The target is a GIY-YIG domain-containing protein from Candidatus Curtissbacteria, possibly one domain of it.

Target sequence: MEGEVSNVPPVEKTTAAKKSRFISRVPQAVRTLIRRSSKKEGVNDKQEIFYYGTPFDFQGLPKIGDGEGWGAGIYLTKSRNYAESYARGGESYRQHIAAEAKGKPRNPQLIKITVAGQANIVNLEIPTPKELENAILEKLNEAERTSFLKRYSAFGSNTEAFKNALAQTVPAERYVAMLREAGIDGFRDLTRDEIAILNPAVLKRVGTEKLTGFEN

Starting minibinder sequence: MKKILTYDELEYIVSKYVKEFQIFFDDDGIVTVIIENPQGLDREVFEEYLAKKARSSGLTLNIIFRDN

In silico complex, binder last:
């Protein structure tokens, strides 16, 4: 008779067999294609409203975070639920929020932000613009270029792979400086309905919505 | 938002590159990813990629690659 390690234990702890059976592959290109077609139709609309979910009050605009593996930037989303999860906290968010909460009272809220229509935002799912690719390669020294190209090829050849590779190759401040010198104001993830902003000057805070309760 | 590595974010990321995998978040801040038959995946680059995201969220990554 066996020790029933997995007999109705918490899903995350005992779930190697259970969880793996539900993890499916969904072609990322298919999801991106669907999202992209719906996003193109906003050219003549009023500026889109993005959310910045935060557990704390602050004045003005968010600051560029180091982003580490995602890339430095101010991350915004059109998804209210996604932004709200950051503002309210969950299990993983509690750990992170507690580290940042030193000396700050909690006041979960959604900051509403618009992005200037003339901002140069590159969609992550398209092939990397050649001019951008060349501009960045010219700024890397030989060792950096070798590392960058290895990482870039490992993730593919689109702008997302490019962004990931650059963020892994150079420090956050240089990542921002290089991309801004190349004329890039940000990146758009159509699948996550998310935008990463490198140039705060294209942002305008247009409102704040305080959240009640701590759910999740 | 300051990006945080959640279960849903990690599942999204891994699913873009790997057909079969398992993800566990431990109460102790350990994240385990088991990747089955990672054909064509640069394991070192991918592990570095996930480890950076885990570290930025105060988590410790444990990644296991299995081959048949």
């Amino acid at each position: 008779m066996e020790g029933e390690v997995s007999n109705v234990p918490p899903v995350e702890k005992t779930t190697a067999a259970k969880k793996s059976r539900f993890i499916s592959r969904v072609p990322q290109a298919v999801r991106t294609l669907i999202r992209r077609s719906s996003k193109k139709e906003g050219v003549n609309d009023k500026q889109e409203i993005f959310y910045y979910g935060t557990p704390f009050d602050f004045q003005g605009l968010p600051k560029i975070g180091d982003g580490e593996g995602w890339g430095a930037g101010i991350y915004l989303t059109k998804s209210r639920n996604y932004a709200e999860s950051y503002a309210r906290g969950g299990e993983s968010y509690r750990q992170h929020i507690a580290a940042e909460a030193k000396g700050k009272p909690r006041n979960p809220q959604l900051i509403k932000i618009t992005v200037a229509g003339q901002a140069n935002i590159v969609n992550l799912e398209i092939p990397t613009p050649k001019e951008l690719e060349n501009a960045i390669l010219e700024k890397l020294n030989e060792a950096e270029r070798t590392s960058f190209l290895k990482r870039y090829s490992a993730f593919g050849s689109n702008t997302e792979a490019f962004k990931n590779a650059l963020a892994q190759t150079v420090p956050a401040e240089r990542y921002v400086a290089m991309l801004r010198e190349a004329g890039i104001d940000g990146f758009r993830d159509l699948t996550r309905d998310e935008i990463a902003i490198l140039n705060p000057a294209v942002l305008k805070r247009v409102g704040t919505e305080k959240l009640t309760g701590f759910e999740n | 938002m300051k990006k945080i590595l959640t279960y849903d974010e990690l599942e999204y990321i891994v699913s873009k590159y790997v057909k079969e995998f398992q993800i566990f978040f431990d109460d102790d801040g350990i994240v385990t990813v088991i990747i089955e038959n990672p054909q064509g995946l640069d394991r070192e680059v991918f592990e570095e990629y996930l480890a950076k995201k885990a570290r930025s969220s105060g988590l410790t990554l444990n990644i296991i690659f299995r081959d048949n």

All structures and binding effects described here were computed, and only experiments could confirm them.

The first trial combined I4W, E9Y, Q22L and S56M in the binder. Loop residue I4 lay against target Y86, Y93 and H96, while E9, in helix 1, hydrogen-bonded to target W70 and paired with R192. Q22 grazed the target's A17, and S56 touched its E68. The variant was far inferior by the score, with no reliable placement on the target. Added bulk or the lost charge pair could have been responsible, but the effects could not be separated.

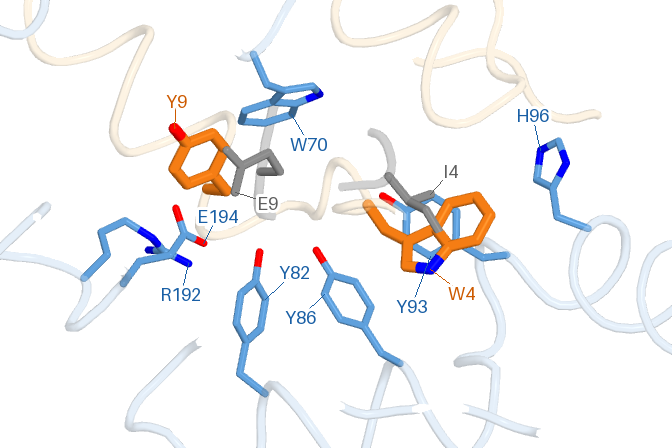
I4W and E9Y near target W70, Y86, H96 and R192, with old side chains gray, new ones orange and target residues blue. Throughout, dashed lines are the polar contacts of just the one model drawn; some don't hold up in repeat predictions, and the text doesn't count them.

Trial 2 made the replacement K2E in the binder's N-terminal loop, where lysine rested on target H96 and formed a salt bridge with E100. The result was inferior by the score. The glutamate ended up near target D66, the binder moved, and its M1 lost a backbone hydrogen bond to target Y75. Reversing the charge probably exchanged attraction for repulsion.

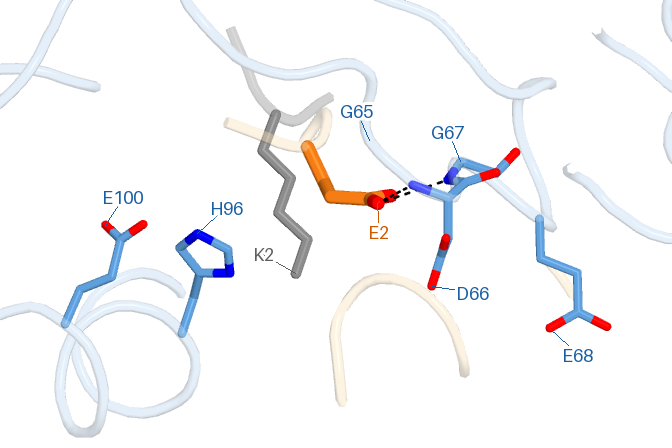
K2E with target D66, H96 and E100.

Trial 3 tested K53H in helix 2. The lysine lay against target G69 and W70 and hydrogen-bonded to the G69 backbone. This design proved superior by the score and became the parent sequence. Histidine kept both contacts without the hydrogen bond. As the binder resettled, its E9 gained a hydrogen bond to target Y86 and its K52 one to the A167 backbone, although binder R55 lost its salt bridge to E68. A compact ring may have fitted beside the tryptophan better than a long charged chain.

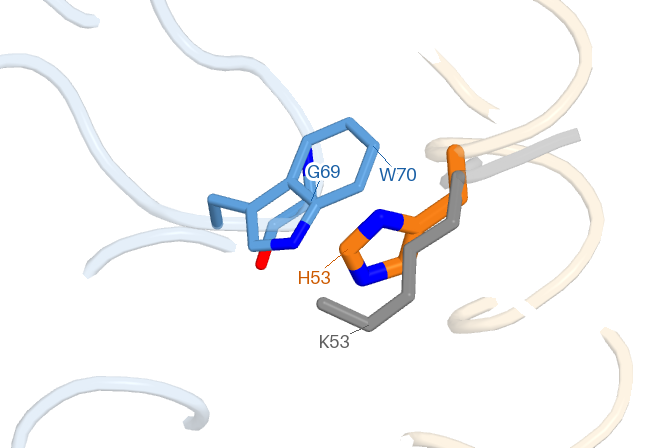
K53H beside target G69 and W70.

Trial 4 brought together K3F, Y17W, E44L and Y49R. Binder K3 touched target W70 and Y75, hydrogen-bonded to Y82 and paired with E194. Binder Y17 and Y49 both met target F155, with Y49 also reaching N164 and Q168, and binder E44 paired with K150. By the score, the combination was far inferior to the parent sequence. No dependable complex emerged, perhaps because charge pairs and aromatic contacts were disturbed together.

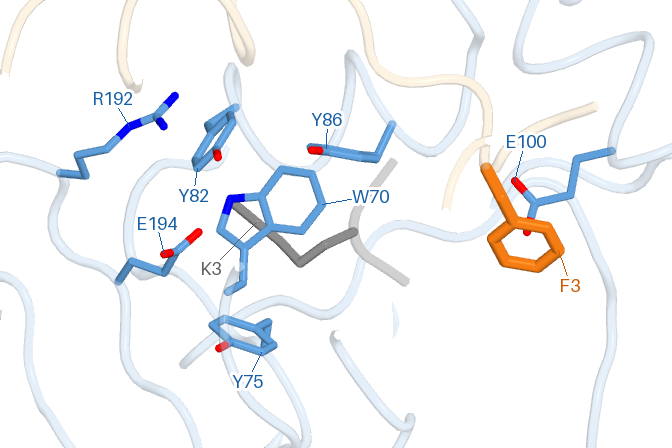
K3F, overlaid on the earlier pose, with target W70, Y75, Y82 and E194.

In trial 5, E48M replaced a helix 2 glutamate that formed a salt bridge with target R151. This one change left the design far inferior by the score. Methionine only brushed R151 and Q168, and in the altered pose binder E9 lost its hydrogen bond to target Y86. The charge pair had probably helped position the helix, something a neutral chain of similar length could not do.

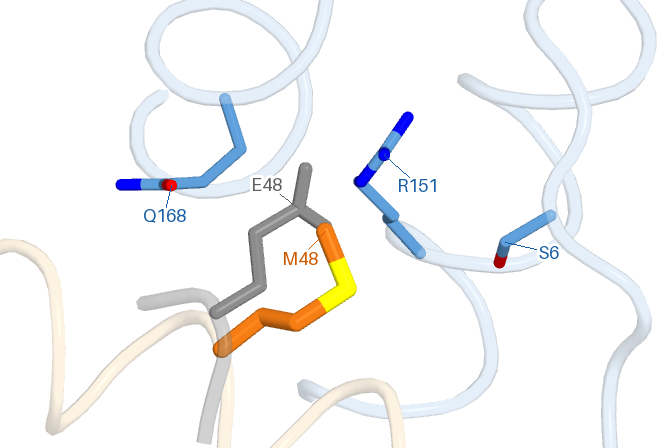
E48M near target R151 and Q168.

Trial 6 introduced T6R, D8N, K16R and E48F. Binder T6 grazed target Y93 and D8 had no consistent partner, whereas K16 and E48 formed salt bridges with target E160 and R151, respectively. The variant was far inferior by the score and could not be docked with confidence. Losing the acid at position 48 was a plausible contributor, given trial 5, although the other replacements may also have mattered.

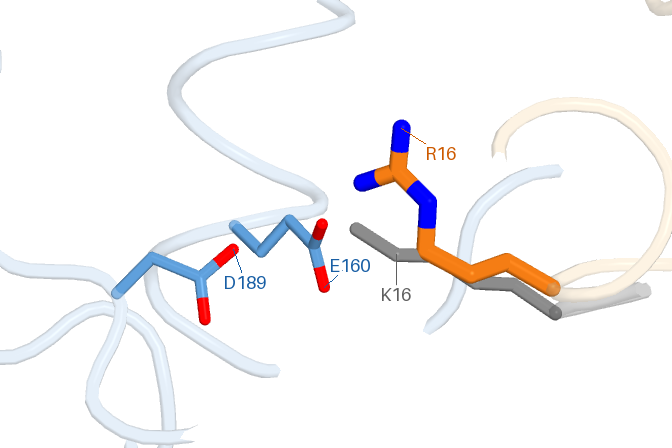
K16R, superimposed on the earlier pose, near target E160 and D189.

Trial 7 examined E9Q. In the parent sequence this glutamate touched target W70, hydrogen-bonded to Y82 and Y86, and paired with R192. The amide version came out far inferior by the score. Glutamine still reached W70 and Y82 but lost the links to Y86 and R192, and the displaced binder gave up the backbone bond between its M1 and target Y75. Since the side chains are nearly the same shape, the negative charge was probably what counted.

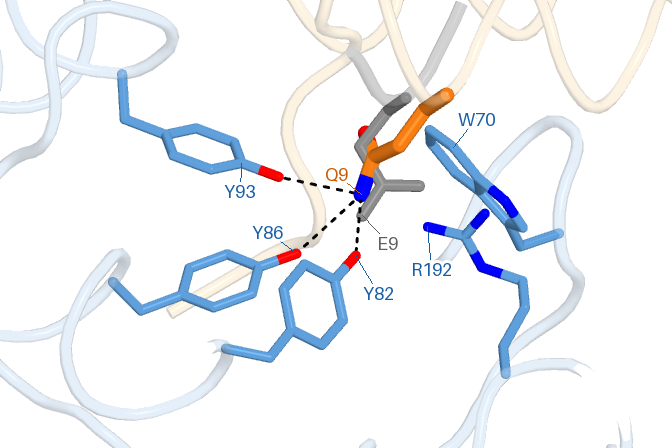
E9Q among target W70, Y82, Y86 and R192.

Trial 8 made the replacement K52Q in helix 2, where lysine ran along target E68 and G69 and hydrogen-bonded to the A167 backbone. The score marked this design as inferior. Glutamine made only glancing contact with E68, G69 and Q168, and the binder shifted. The site appeared to favor a longer, positive side chain that could reach the backbone carbonyl while lying beside the acidic E68.

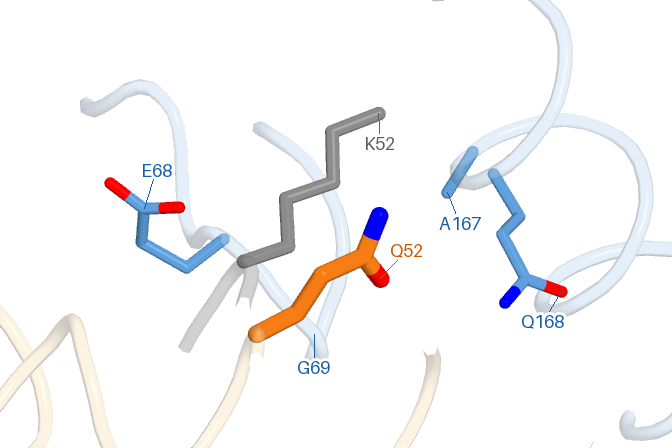
K52Q with target E68, G69, A167 and Q168.

Trial 9 tested Y49W, also in helix 2. The tyrosine nestled against target F155, N164 and Q168 and hydrogen-bonded to N164. The two designs were comparable by the score, and the parent sequence was retained. Tryptophan kept the same neighbors but hydrogen-bonded to the target's G69 backbone instead, while binder E44 lost its salt bridge to K150. Either large aromatic ring seemed able to cover this surface.

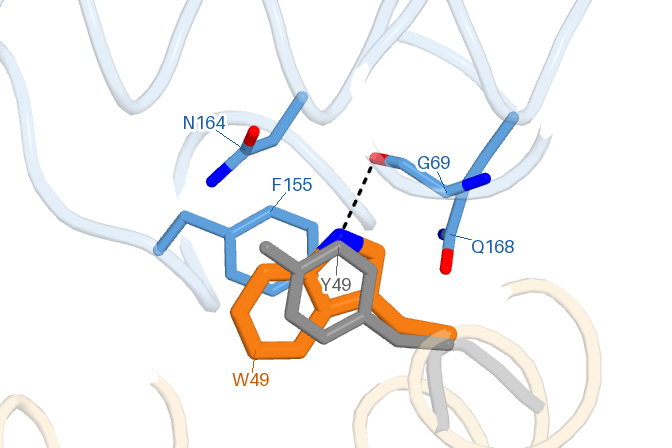
Y49W with target G69, F155, N164 and Q168.

Trial 10 combined L5V, Y12H, Y49A and S56T. Binder L5 touched target W70, Y12 lay across T191 and R192, Y49 covered the F155 patch, and S56 met E68. The outcome was far inferior by the score, and the binder's position became uncertain. Shrinking the side chains at 5, 12 and 49 probably removed too much contact surface, though no replacement was tested separately.

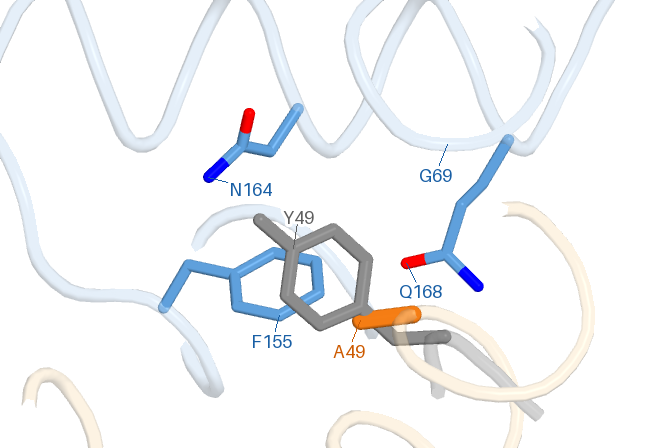
Y49A, laid over the earlier pose, with target F155, N164 and Q168.

In trial 11, I13Y changed a helix 1 isoleucine that leaned on target W70. By the score, the tyrosine variant was far inferior. It kept that contact and even added a hydrogen bond to W70, but the binder moved and its Y49 lost the bond to target N164. The larger ring may have disturbed the fit, although the contacts did not fully explain so large a drop.

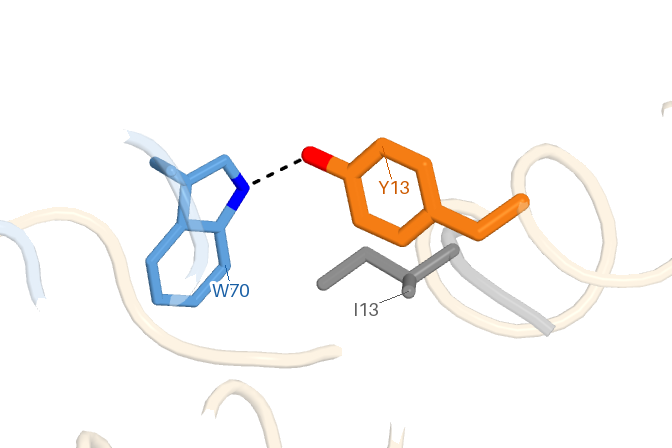
I13Y beside target W70.

Trial 12 made the replacement I4V in the N-terminal loop, where isoleucine now touched target Y86, H96 and I97. Valine was superior by the score and was carried forward in the parent sequence. It sat against Y86, Y93 and H96 and recovered the backbone hydrogen bond to Y86 seen in the starting design. Binder H53 also gained a bond to the target's W70 backbone. Removing a methyl group may have let the loop settle more snugly among the aromatic rings.

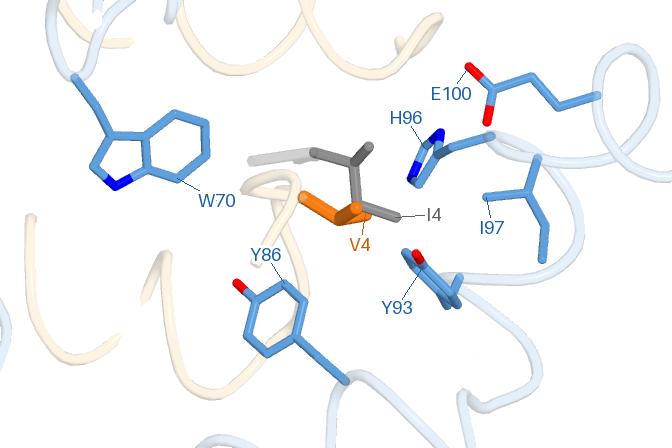
I4V with target Y86, Y93, H96 and I97.

Trial 13 tested T6K at a loop position that only skimmed target S92. This design was inferior by the score. Lysine hydrogen-bonded to target S85 and lay against Y86, but binder V4 lost its side-chain contact with that tyrosine, and binder Y12 and H53 lost hydrogen bonds to D189 and W70, respectively. The long side chain seemed to make its contacts at the expense of more useful ones.

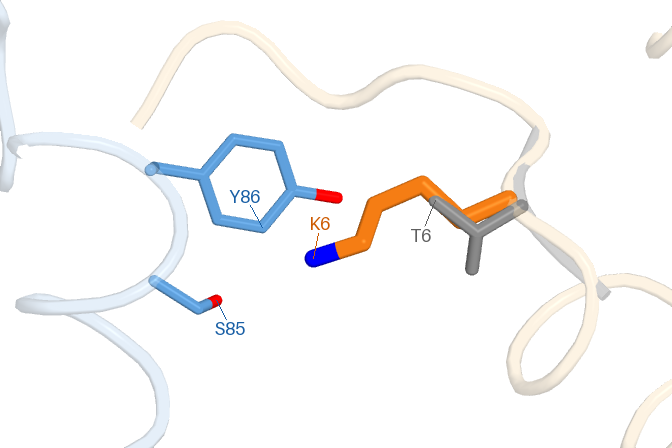
T6K near target S85 and Y86, with the old binder overlaid on the new pose.

Trial 14 combined L10G, D28N, K52R and I63L. Of the original residues, only K52 consistently met the target, touching E68 and G69 and bonding to the A167 backbone. The set was superior by the score, and all four replacements entered the parent sequence. Arginine formed a salt bridge with target E68, hydrogen-bonded to the backbones of E68 and A167, and touched Q168, while the other new residues made no steady contact. Its broad, charged guanidinium group offered a plausible explanation, consistent with K52Q, but its contribution was not isolated.

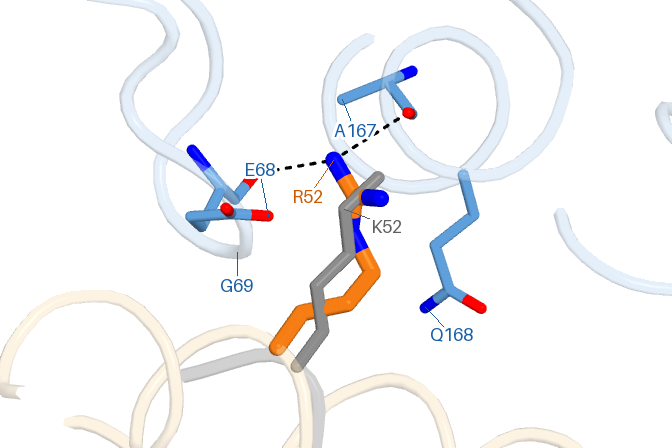
K52R with target E68, G69, A167 and Q168.

Trial 15 introduced K2V, S15N, G29A and L59R. Binder K2 touched target H96 and paired with E100, L59 grazed Q95, and S15 and G29 had no regular partners. The variant was far inferior by the score, yielding no trustworthy binding mode. Loss of the positive charge at position 2 would fit with K2E, but the other changes might have disturbed the binder's fold.

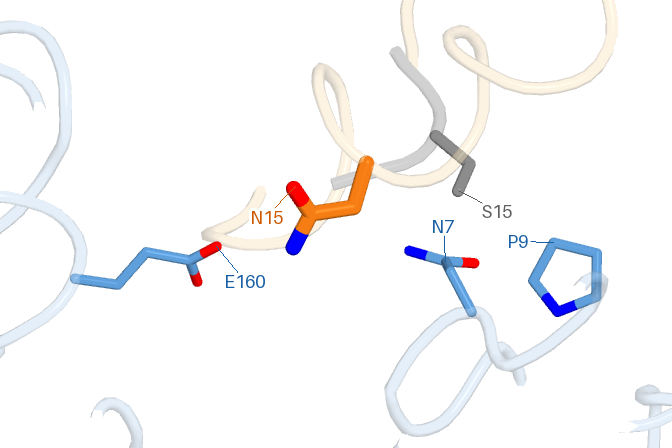
S15N, superimposed on the earlier pose, with target N7, P9 and E160.

Trial 16 joined T6M, E9A, D42R and V45L. Binder T6 had no steady contact, E9 linked target Y82, Y86 and R192, D42 paired with K150, and V45 fitted against R151, A154 and F155. Together the replacements were far inferior by the score, and the complex was poorly defined. Removing the acid at 9 had already been costly, and arginine at 42 would have faced a target lysine, so several causes were possible.

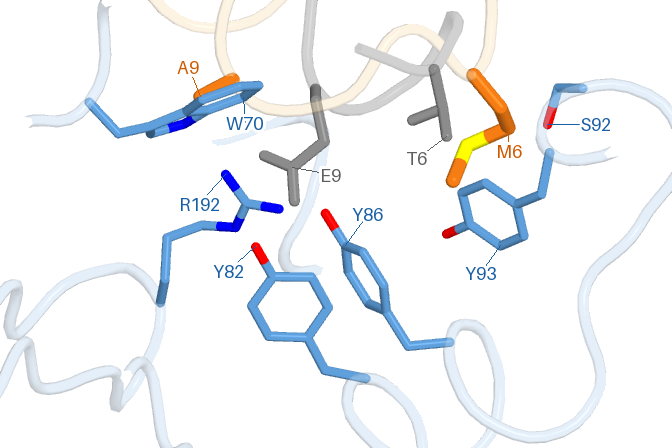
E9A and T6M, placed on the earlier pose, with target Y82, Y86, S92 and R192.

In trial 17, S15P replaced a helix 1 serine with no persistent target contact. The score rated it far inferior, and no convincing pose was found. Proline lacks the backbone hydrogen that a helix needs, so it probably distorted the segment presenting binder Y12, K16 and Y17 to the target.

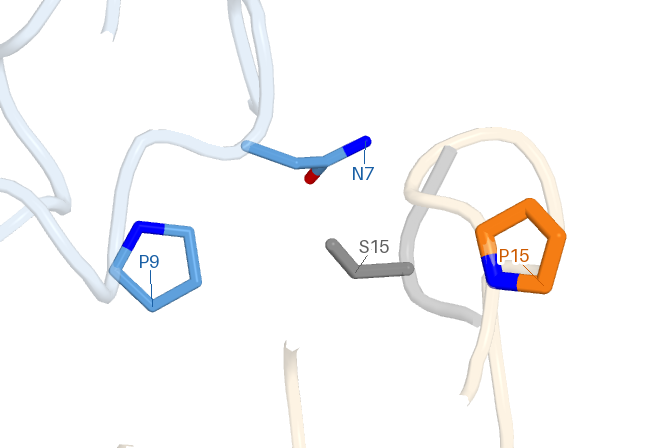
S15P, overlaid on the earlier pose, with target N7 and P9.

Trial 18 tested K3A. The loop lysine lay along target W70 and Y75, hydrogen-bonded to Y82 and paired with E194. Alanine was far inferior by the score and kept only the W70 contact. The binder shifted, its V4 losing the backbone bond to target Y86 and its L5 leaving W70. Lysine's long stem and charged tip had probably anchored the whole loop.

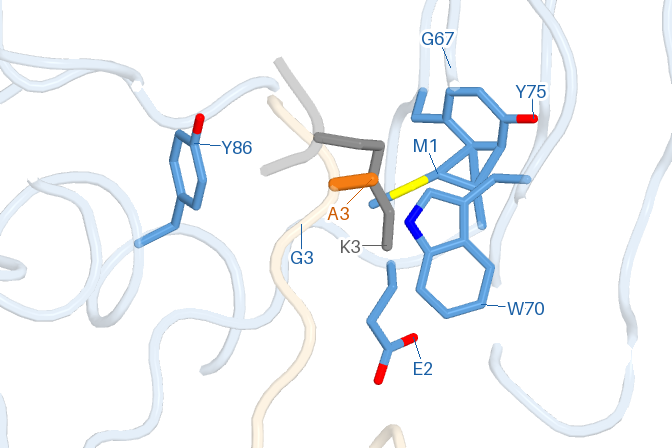
K3A with target W70, Y75 and Y86.

The best design overall came from trial 14 and carried I4V, L10G, D28N, K52R, K53H and I63L. It was far superior to the starting design by the score, with a confidently predicted interface.

Final sequence: MKKVLTYDEGEYIVSKYVKEFQIFFDDNGIVTVIIENPQGLDREVFEEYLARHARSSGLTLNLIFRDN

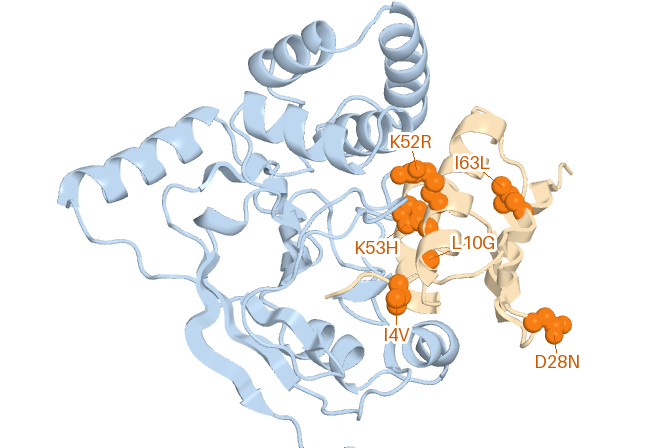
The final complex, with the target pale blue, the binder pale orange and the side chains that differ from the start as orange spheres.

The predictions favored a binder whose N-terminal loop fitted closely against the target's aromatic residues. Binder M1 bonded to the Y75 backbone, lysines at 2 and 3 paired with target E100 and E194, and a small branched valine at 4 suited Y86, Y93 and H96. In helix 1, position 9 needed an acid facing target R192, Y82 and Y86. In helix 2, the preferred residues were an acid at 48 for target R151, a large aromatic at 49 for F155, a long basic side chain at 52 for E68 and A167, and histidine at 53 beside W70. Binder Y12, K16, Y17, D42 and V45 added contacts but were never varied alone.

The predictions argued against removing or reversing the charges at binder positions 2, 3, 9, 48 and 52, putting tyrosine at 13 or lysine at 6, and placing proline within helix 1. A new hydrogen bond did not improve predicted binding when it came at the cost of the established fit.